# A minibinder against Branchiostoma C-type lectin domain family 3 member A homolog

The binder covers a surface built mostly from loops, with helix and strand residues alongside, where aromatic and aliphatic side chains mix with charged ones. This surface belongs to the target, C-type lectin domain family 3 member A homolog from Branchiostoma.

Target sequence, possibly a single domain: MKLRETCYKIFYNMKTFYQAGAACRGSAQGGTLAMPRDSETNDFLRAKLNGVYRYFWFGLTYLHREGRSIWIDGTPLSPDKFNAYDLGKPDNQGDCVAYCTSTKIPMWGNGPCLWRAPYICQIIPGQG

Starting binder, 75 residues with three helices: SNMTREELEALADRRLAEALQEFLRQEGLTPEEYESILNAANSDEAERAQAKLQQRQSDAKKEVIAIYKEAEALN

Structure prediction before any mutation:
């Protein structure tokens, strides 16, 4: 799947957040968990999710002790930036963020990082 | 630690596998039975099984997460 200059792939072999990150790095040069930073990317990805699976990891963490969301590239998710957290999220249920398909339109929810789930990788071709 | 990121990730993976093996022993499940439950695509049974694992292995979970976070810091 491609949006603009970024390629995305959904993997259904269930992994923890950390194992999914390592798998994305190993699957392609420059691979990472997906980082949907705007509504267009978010809508593109969530339209592709197979709703038989309830959770899909992507590259966002929530530091609940600090009340901060951090993309896996280290960039903070500032309060004035796009997010798609569901009502009442993020909370103290866990430090890792996934799409949750329990709603008609998948939203972001945080949960336990050792939970095994499908995951979404991205690459930007030529990013080395 | 003096370990590389990959070595730390492998250590965390091993600790997680050990905790899972102990959980499966306590539940009377083979690894194959557990994978079959998980591969039922986030069914209620799969969710219940994963929630039970998370509850039961809280101390091992903290250790494993700490190792993964150390690995991330070496990025």
């Amino acid at each position: 799947m491609k949006l603009r200059e970024t390629c995305y792939k959904i993997f259904y072999n269930m992994k923890t957040f950390y194992q999914a990150g390592a798998a994305c790095r190993g699957s392609a040069q420059g691979g990472t968990l997906a980082m949907p930073r705007d509504s267009e990317t978010n809508d593109f990805l969530r339209a592709k999710l197979n709703g038989v699976y309830r959770y899909f990891w992507f590259g966002l963490t929530y530091l609940h002790r600090e009340g901060r969301s951090i993309w896996i590239d280290g960039t903070p998710l500032s309060p004035d930036k796009f997010n798609a957290y569901d009502l009442g999220k993020p909370d103290n249920q866990g430090d890792c963020v996934a799409y949750c398909t329990s709603t008609k339109i998948p939203m972001w929810g945080n949960g336990p990082c050792l939970w095994r789930a499908p995951y979404i990788c991205q690459i930007i071709p030529g990013q080395g | 630690s003096n370990m590389t990121r990959e070595e730390l990730e492998a250590l965390a993976d091993r600790r997680l596998a050990e905790a899972l093996q102990e959980f499966l022993r306590q539940e009377g499940l083979t690894p194959e039975e557990y994978e079959s439950i998980l591969n039922a695509a986030n069914s209620d049974e799969a969710e219940r099984a994963q929630a039970k694992l998370q509850q039961r292995q809280s101390d091992a979970k903290k250790e494993v997460i700490a190792i993964y976070k150390e690995a991330e810091a070496l990025n």

All structures and binding outcomes here are computed predictions, not measurements. Each mutant is made from the current lead, initially the starting binder, and compared with it. Changed residues always belong to the binder.

## E9R and D44E

E9 in helix 1 forms a salt bridge with target R25, as D44 in helix 3 does with target R54. How would binding shift with E9R and D44E?

Prediction: It would likely weaken greatly, and no reliable pose emerges. Arginine may turn attraction to target R25 into repulsion, although the longer acid at 44 could also contribute.

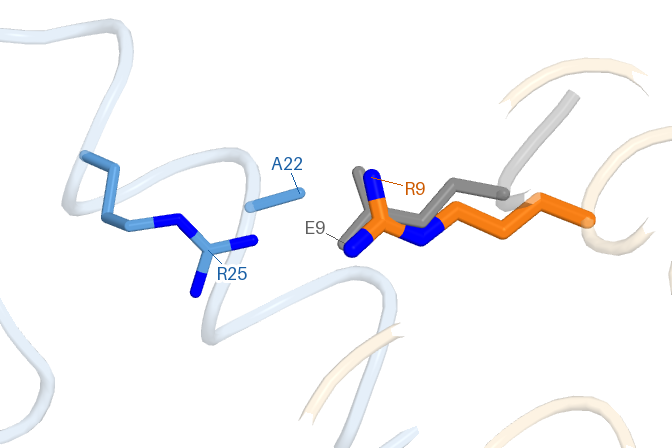
E9R near target A22 and R25, with the old side chain gray, the new one orange and target residues blue. Only one of the repeated predictions is pictured each time, with dashes for its possible hydrogen bonds; only those that persist from model to model count as bonds in the text.

## N42S and D44Q

Loop residue N42 has no steady target contact, while D44 pairs with target R54. Were the binder to carry N42S and D44Q, how would it fare?

Prediction: Likely far worse than the current lead, with its placement uncertain. Neutral glutamine cannot form the salt bridge, a plausible cost, and serine may alter the loop.

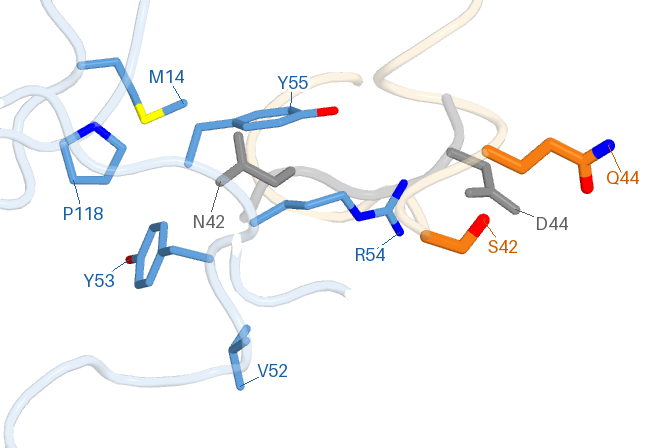
N42S and D44Q laid onto the earlier pose, near target V52, Y53 and R54.

## N42W and Q50A

N42 lacks a regular partner, but Q50 in helix 3 lies against target W115 and R116 and hydrogen-bonds to the latter's backbone. How does the N42W and Q50A mutant compare in affinity?

Prediction: It falls far short of the current lead and finds no convincing pose. Alanine's side chain cannot make that hydrogen bond, and tryptophan may crowd the loop.

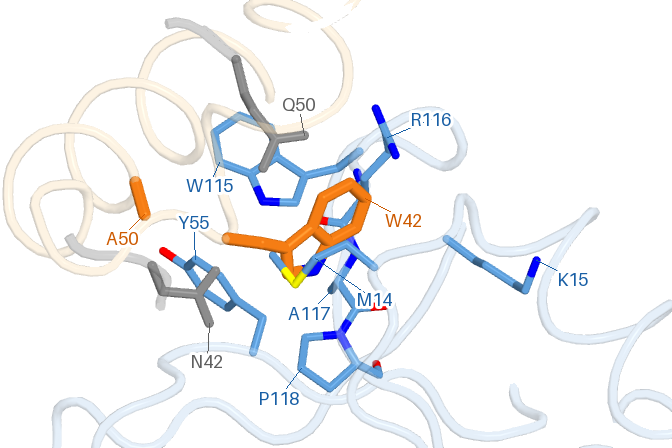
N42W and Q50A laid onto the earlier pose, near target M14, W115 and R116.

## E47Q and E72K

In helix 3, E47 forms a salt bridge with target R54, hydrogen-bonds to target Y55 and touches target W115. E72 rests on target Y18. What is the outcome of E47Q and E72K?

Prediction: Severely impaired binding, with no dependable arrangement. Losing the charge at 47 or reversing it at 72 could be responsible.

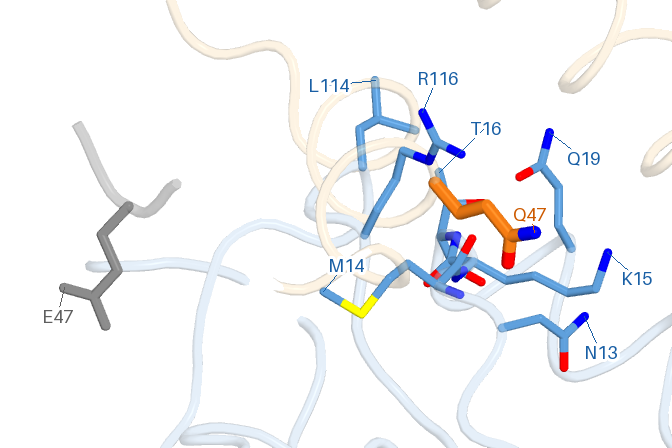
E47Q laid onto the earlier pose, with target residues including M14, L114 and R116.

## R5A and L16V

In helix 1, R5 sits near the similarly charged target R25, and L16 grazes target T16, Q19 and L114. What happens to binding with R5A and L16V?

Prediction: It decreases sharply, leaving the pose unresolved. Removing a like charge might seem helpful, so the contacts do not readily explain this.

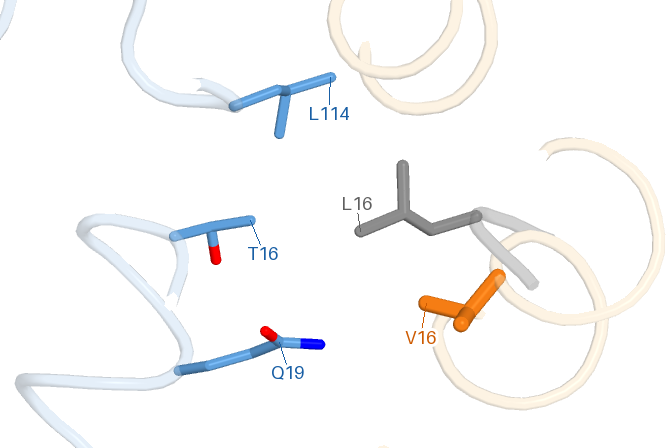
L16V laid onto the earlier pose, near target T16, Q19 and L114.

## A49V and K61F

In helix 3, A49 makes no lasting contact and K61 leans on target L114. Do A49V and K61F help or hurt?

Prediction: They help, and this mutant becomes the current lead. V49 meets target W115 and F61 covers target L114, while binder L38 and L16 also pack against this patch. Better burial of nonpolar surface may outweigh the loss of binder D44's salt bridge and Q50's backbone hydrogen bond, though neither change can be credited alone.

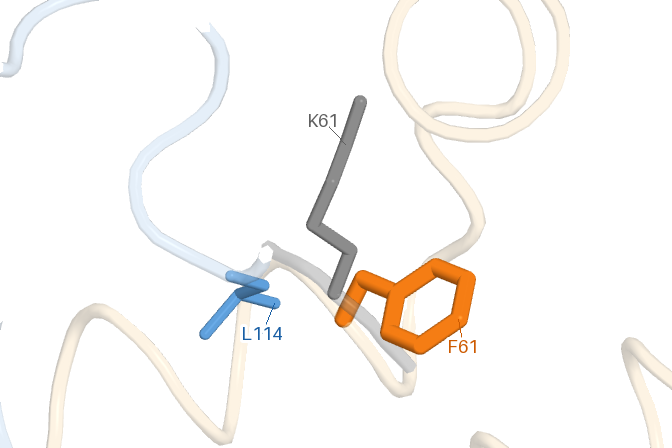
K61F beside target L114.

## L38K and A41W

L38 in helix 2 nestles against target W115 and R116, and loop residue A41 skims target M14 and R54. How would binding shift with L38K and A41W?

Prediction: It would likely weaken. W41 reaches target M14 and Y53, but K38 loses target W115 and brings positive charge beside target R116. Repulsion and poorer coverage of the tryptophan may outweigh the added packing.

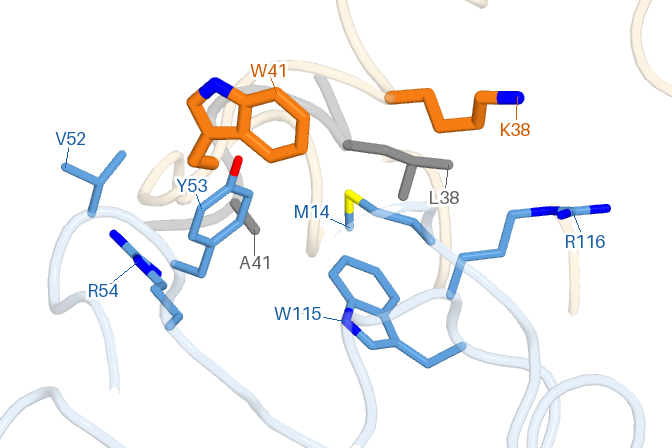
A41W and L38K with target M14, Y53, W115 and R116.

## A46K and E72P

A46 in helix 3 only brushes target W115, and E72 contacts target Y18. Were the binder to carry A46K and E72P, how would it fare?

Prediction: Likely far worse than the current lead, without a trustworthy pose. Proline may distort the end of helix 3, and lysine may be unwelcome near target R54.

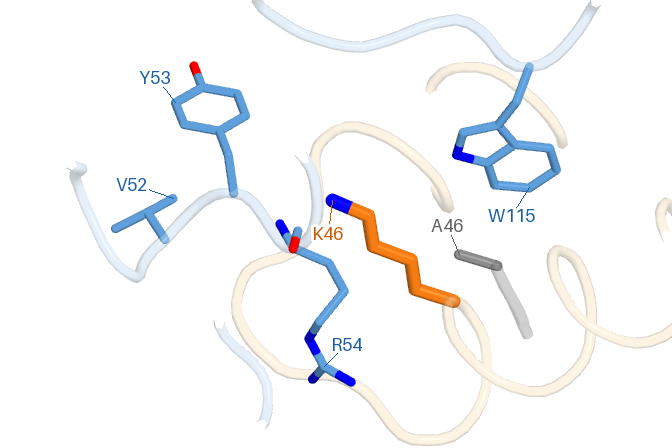
A46K near target R54 and W115.

## A46P and F61I

A46 has marginal contact with target W115, while F61 covers target L114. How does the A46P and F61I mutant compare in affinity?

Prediction: It closely matches the current lead and is not carried forward. P46 has no steady contact, and I61 still meets target L114, suggesting that an aromatic ring is unnecessary there. Proline may be tolerated because it falls near the start of helix 3.

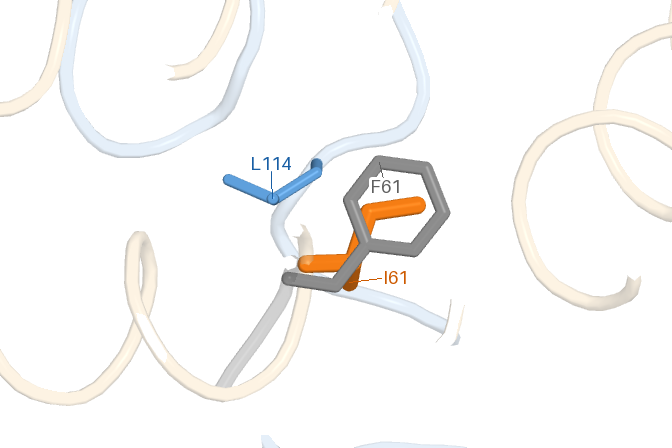
F61I beside target L114.

## E35S and A41D

E35 in helix 2 forms a salt bridge with target R116, and A41 lightly touches target M14 and R54. What is the outcome of E35S and A41D?

Prediction: Essentially unchanged binding, so the current lead stays. S35 loses the bridge, but D41 meets target V52 and binder D44 pairs with target R54 again. Gains and losses may cancel.

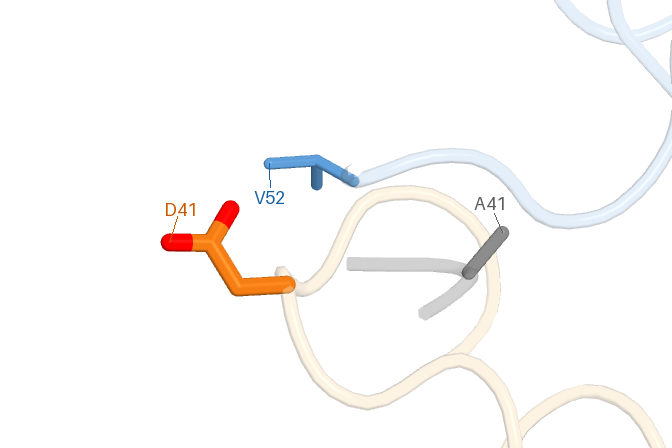
A41D beside target V52, with the old binder laid onto the new pose.

## R5D and L16F

R5 now lies against target R25 despite their shared charge, and L16 against target L114. What happens to binding with R5D and L16F?

Prediction: It drops steeply, and no clear pose remains. An acid should suit target R25, so charge pairing does not explain this. Phenylalanine may fit poorly, or R5 may support the binder's own structure.

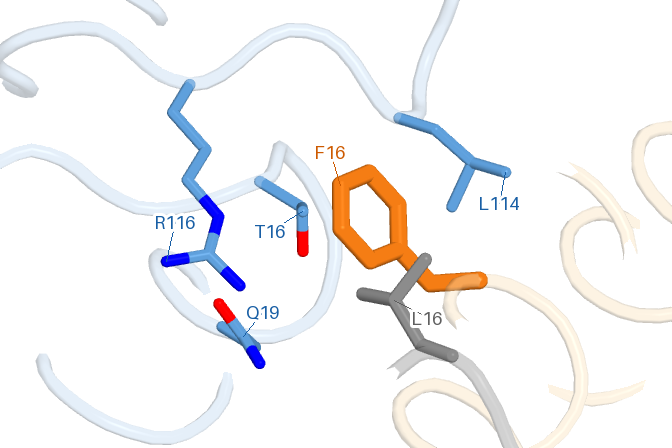
L16F near target T16, Q19, L114 and R116.

## L16I and E72R

L16 contacts target L114, and E72 rests against target Y18. Do L16I and E72R help or hurt?

Prediction: They hurt badly, and the binder cannot be placed with confidence. Isoleucine branches closer to the backbone and may disturb helix packing, while arginine reverses the charge at 72. Either could account for the loss.

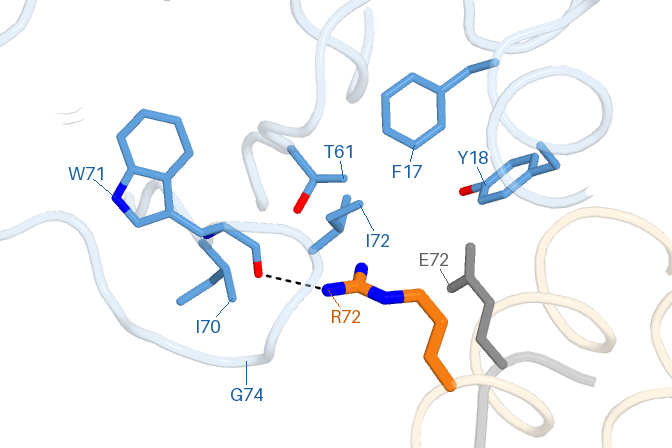
E72R with target residues including F17, Y18 and W71.

## A51R and R56T

Neither A51 nor R56, both in helix 3, steadily touches the target in the current lead. How would binding shift with A51R and R56T?

Prediction: It would probably strengthen, and both changes join the current lead. R51 lies against target W115, while T56 has no regular partner. Binder D44's salt bridge, E47's packing against target W115 and Q50's backbone hydrogen bond return, although some packing by binder R5, L16 and L38 goes. Arginine may make a cation–π interaction with the tryptophan ring, but an indirect effect of T56 remains possible.

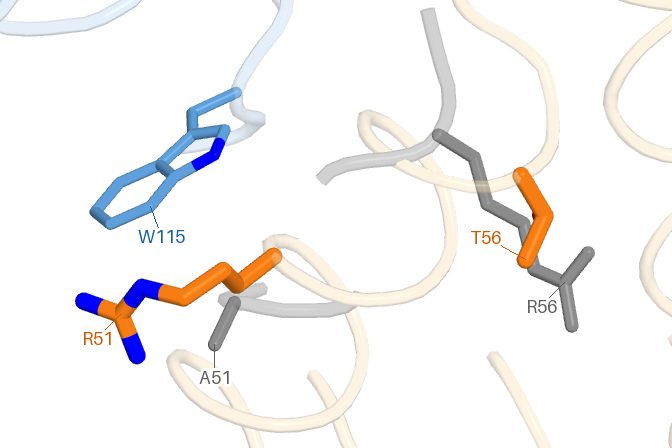
A51R and R56T with target W115, the old binder laid onto the new pose.

## N39H and R51A

N39 in helix 2 grazes target M14, and R51 covers target W115. Were the binder to carry N39H and R51A, how would it fare?

Prediction: Likely worse than the current lead. H39 packs against target M14, but A51 loses the tryptophan and binder D44 loses its salt bridge. This supports a role for R51, although the accompanying histidine prevents a clean test.

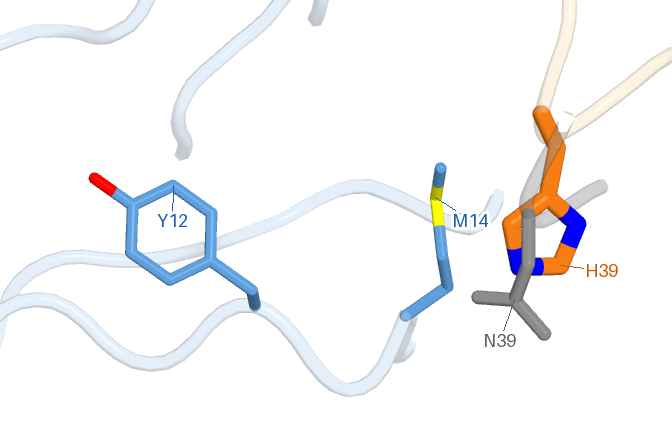
N39H near target Y12 and M14.

## R5E and Q54F

R5 sits near target R25, and Q54 in helix 3 touches target P112. How does the R5E and Q54F mutant compare in affinity?

Prediction: It falls far short of the current lead. E5 scarcely reaches target R25, while F54 spreads across target P112, L114 and W115. These contacts do not explain the decline, a reminder that broader packing guarantees nothing.

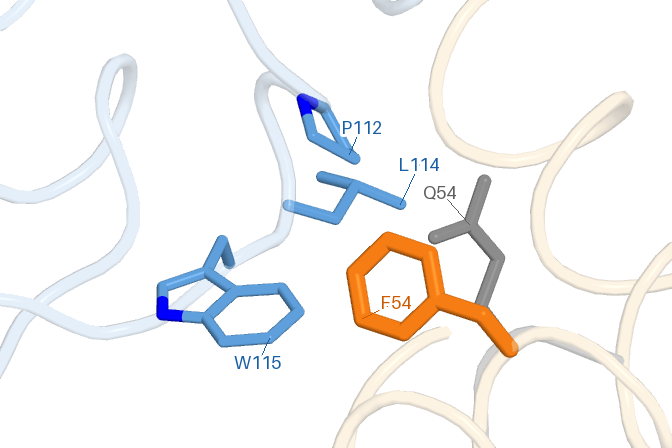
Q54F with target P112, L114 and W115.

## R5A and L38M

R5 neighbors target R25, and L38 presses against target R116. What is the outcome of R5A and L38M?

Prediction: Impaired binding. A5 has no steady contact and M38 only brushes target M14 and R116, although binder N42 gains a hydrogen bond to target R54. Looser packing at 38 or the removal of R5 may be the cause.

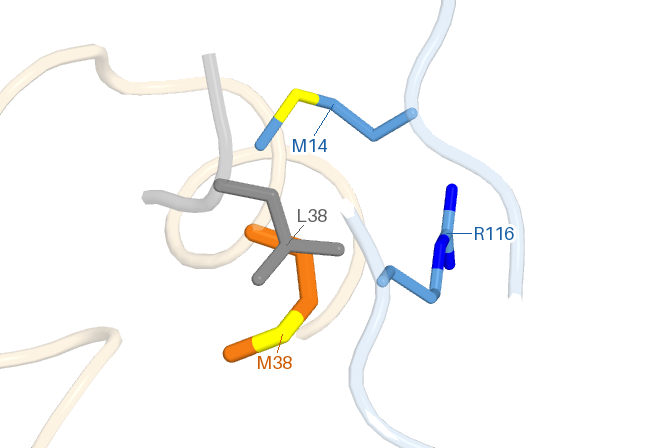
L38M near target M14 and R116.

## What this target wants from a binder

The best design carries A49V, A51R, R56T and K61F. It is predicted to bind far better than the starting binder, through a confidently modelled interface.

Final sequence: SNMTREELEALADRRLAEALQEFLRQEGLTPEEYESILNAANSDEAERVQRKLQQTQSDAFKEVIAIYKEAEALN

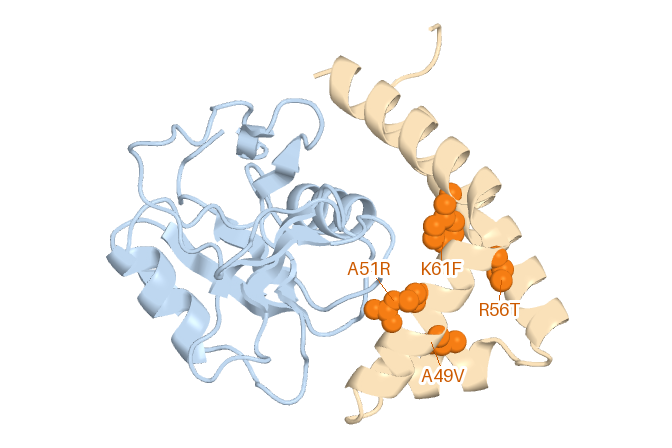
The final complex, with the target pale blue, the binder pale orange and side chains that differ from the start as orange spheres.

The predictions favor a helix 3 that covers target L114, W115 and Y18. Target L114 suits hydrophobic partners: phenylalanine or apparently isoleucine at binder position 61, alongside V64, I65 and Y68. Target W115 suits the long side chains of binder E47, Q50 and R51.

Around this patch, the favored design pairs binder acids with target arginines: E9 with R25, D44 and E47 with R54, and E35 with R116. The bridges from 35 and 44 appear expendable when other contacts compensate. Binder D13, E47 and Q50 add hydrogen bonds to target Q19, Y55 and the R116 backbone, respectively, and leucine is the preferred residue among those tried at 38.

The predictions argue against positive charge at binder positions 9 and 38, neutralizing E47, shortening Q50 or placing phenylalanine at 54. Every mutant replacing binder R5, L16, N42, D44 or E72 is also predicted to bind more weakly. Because the changes come in pairs, these cautions are inferences, but they favor leaving those residues in place.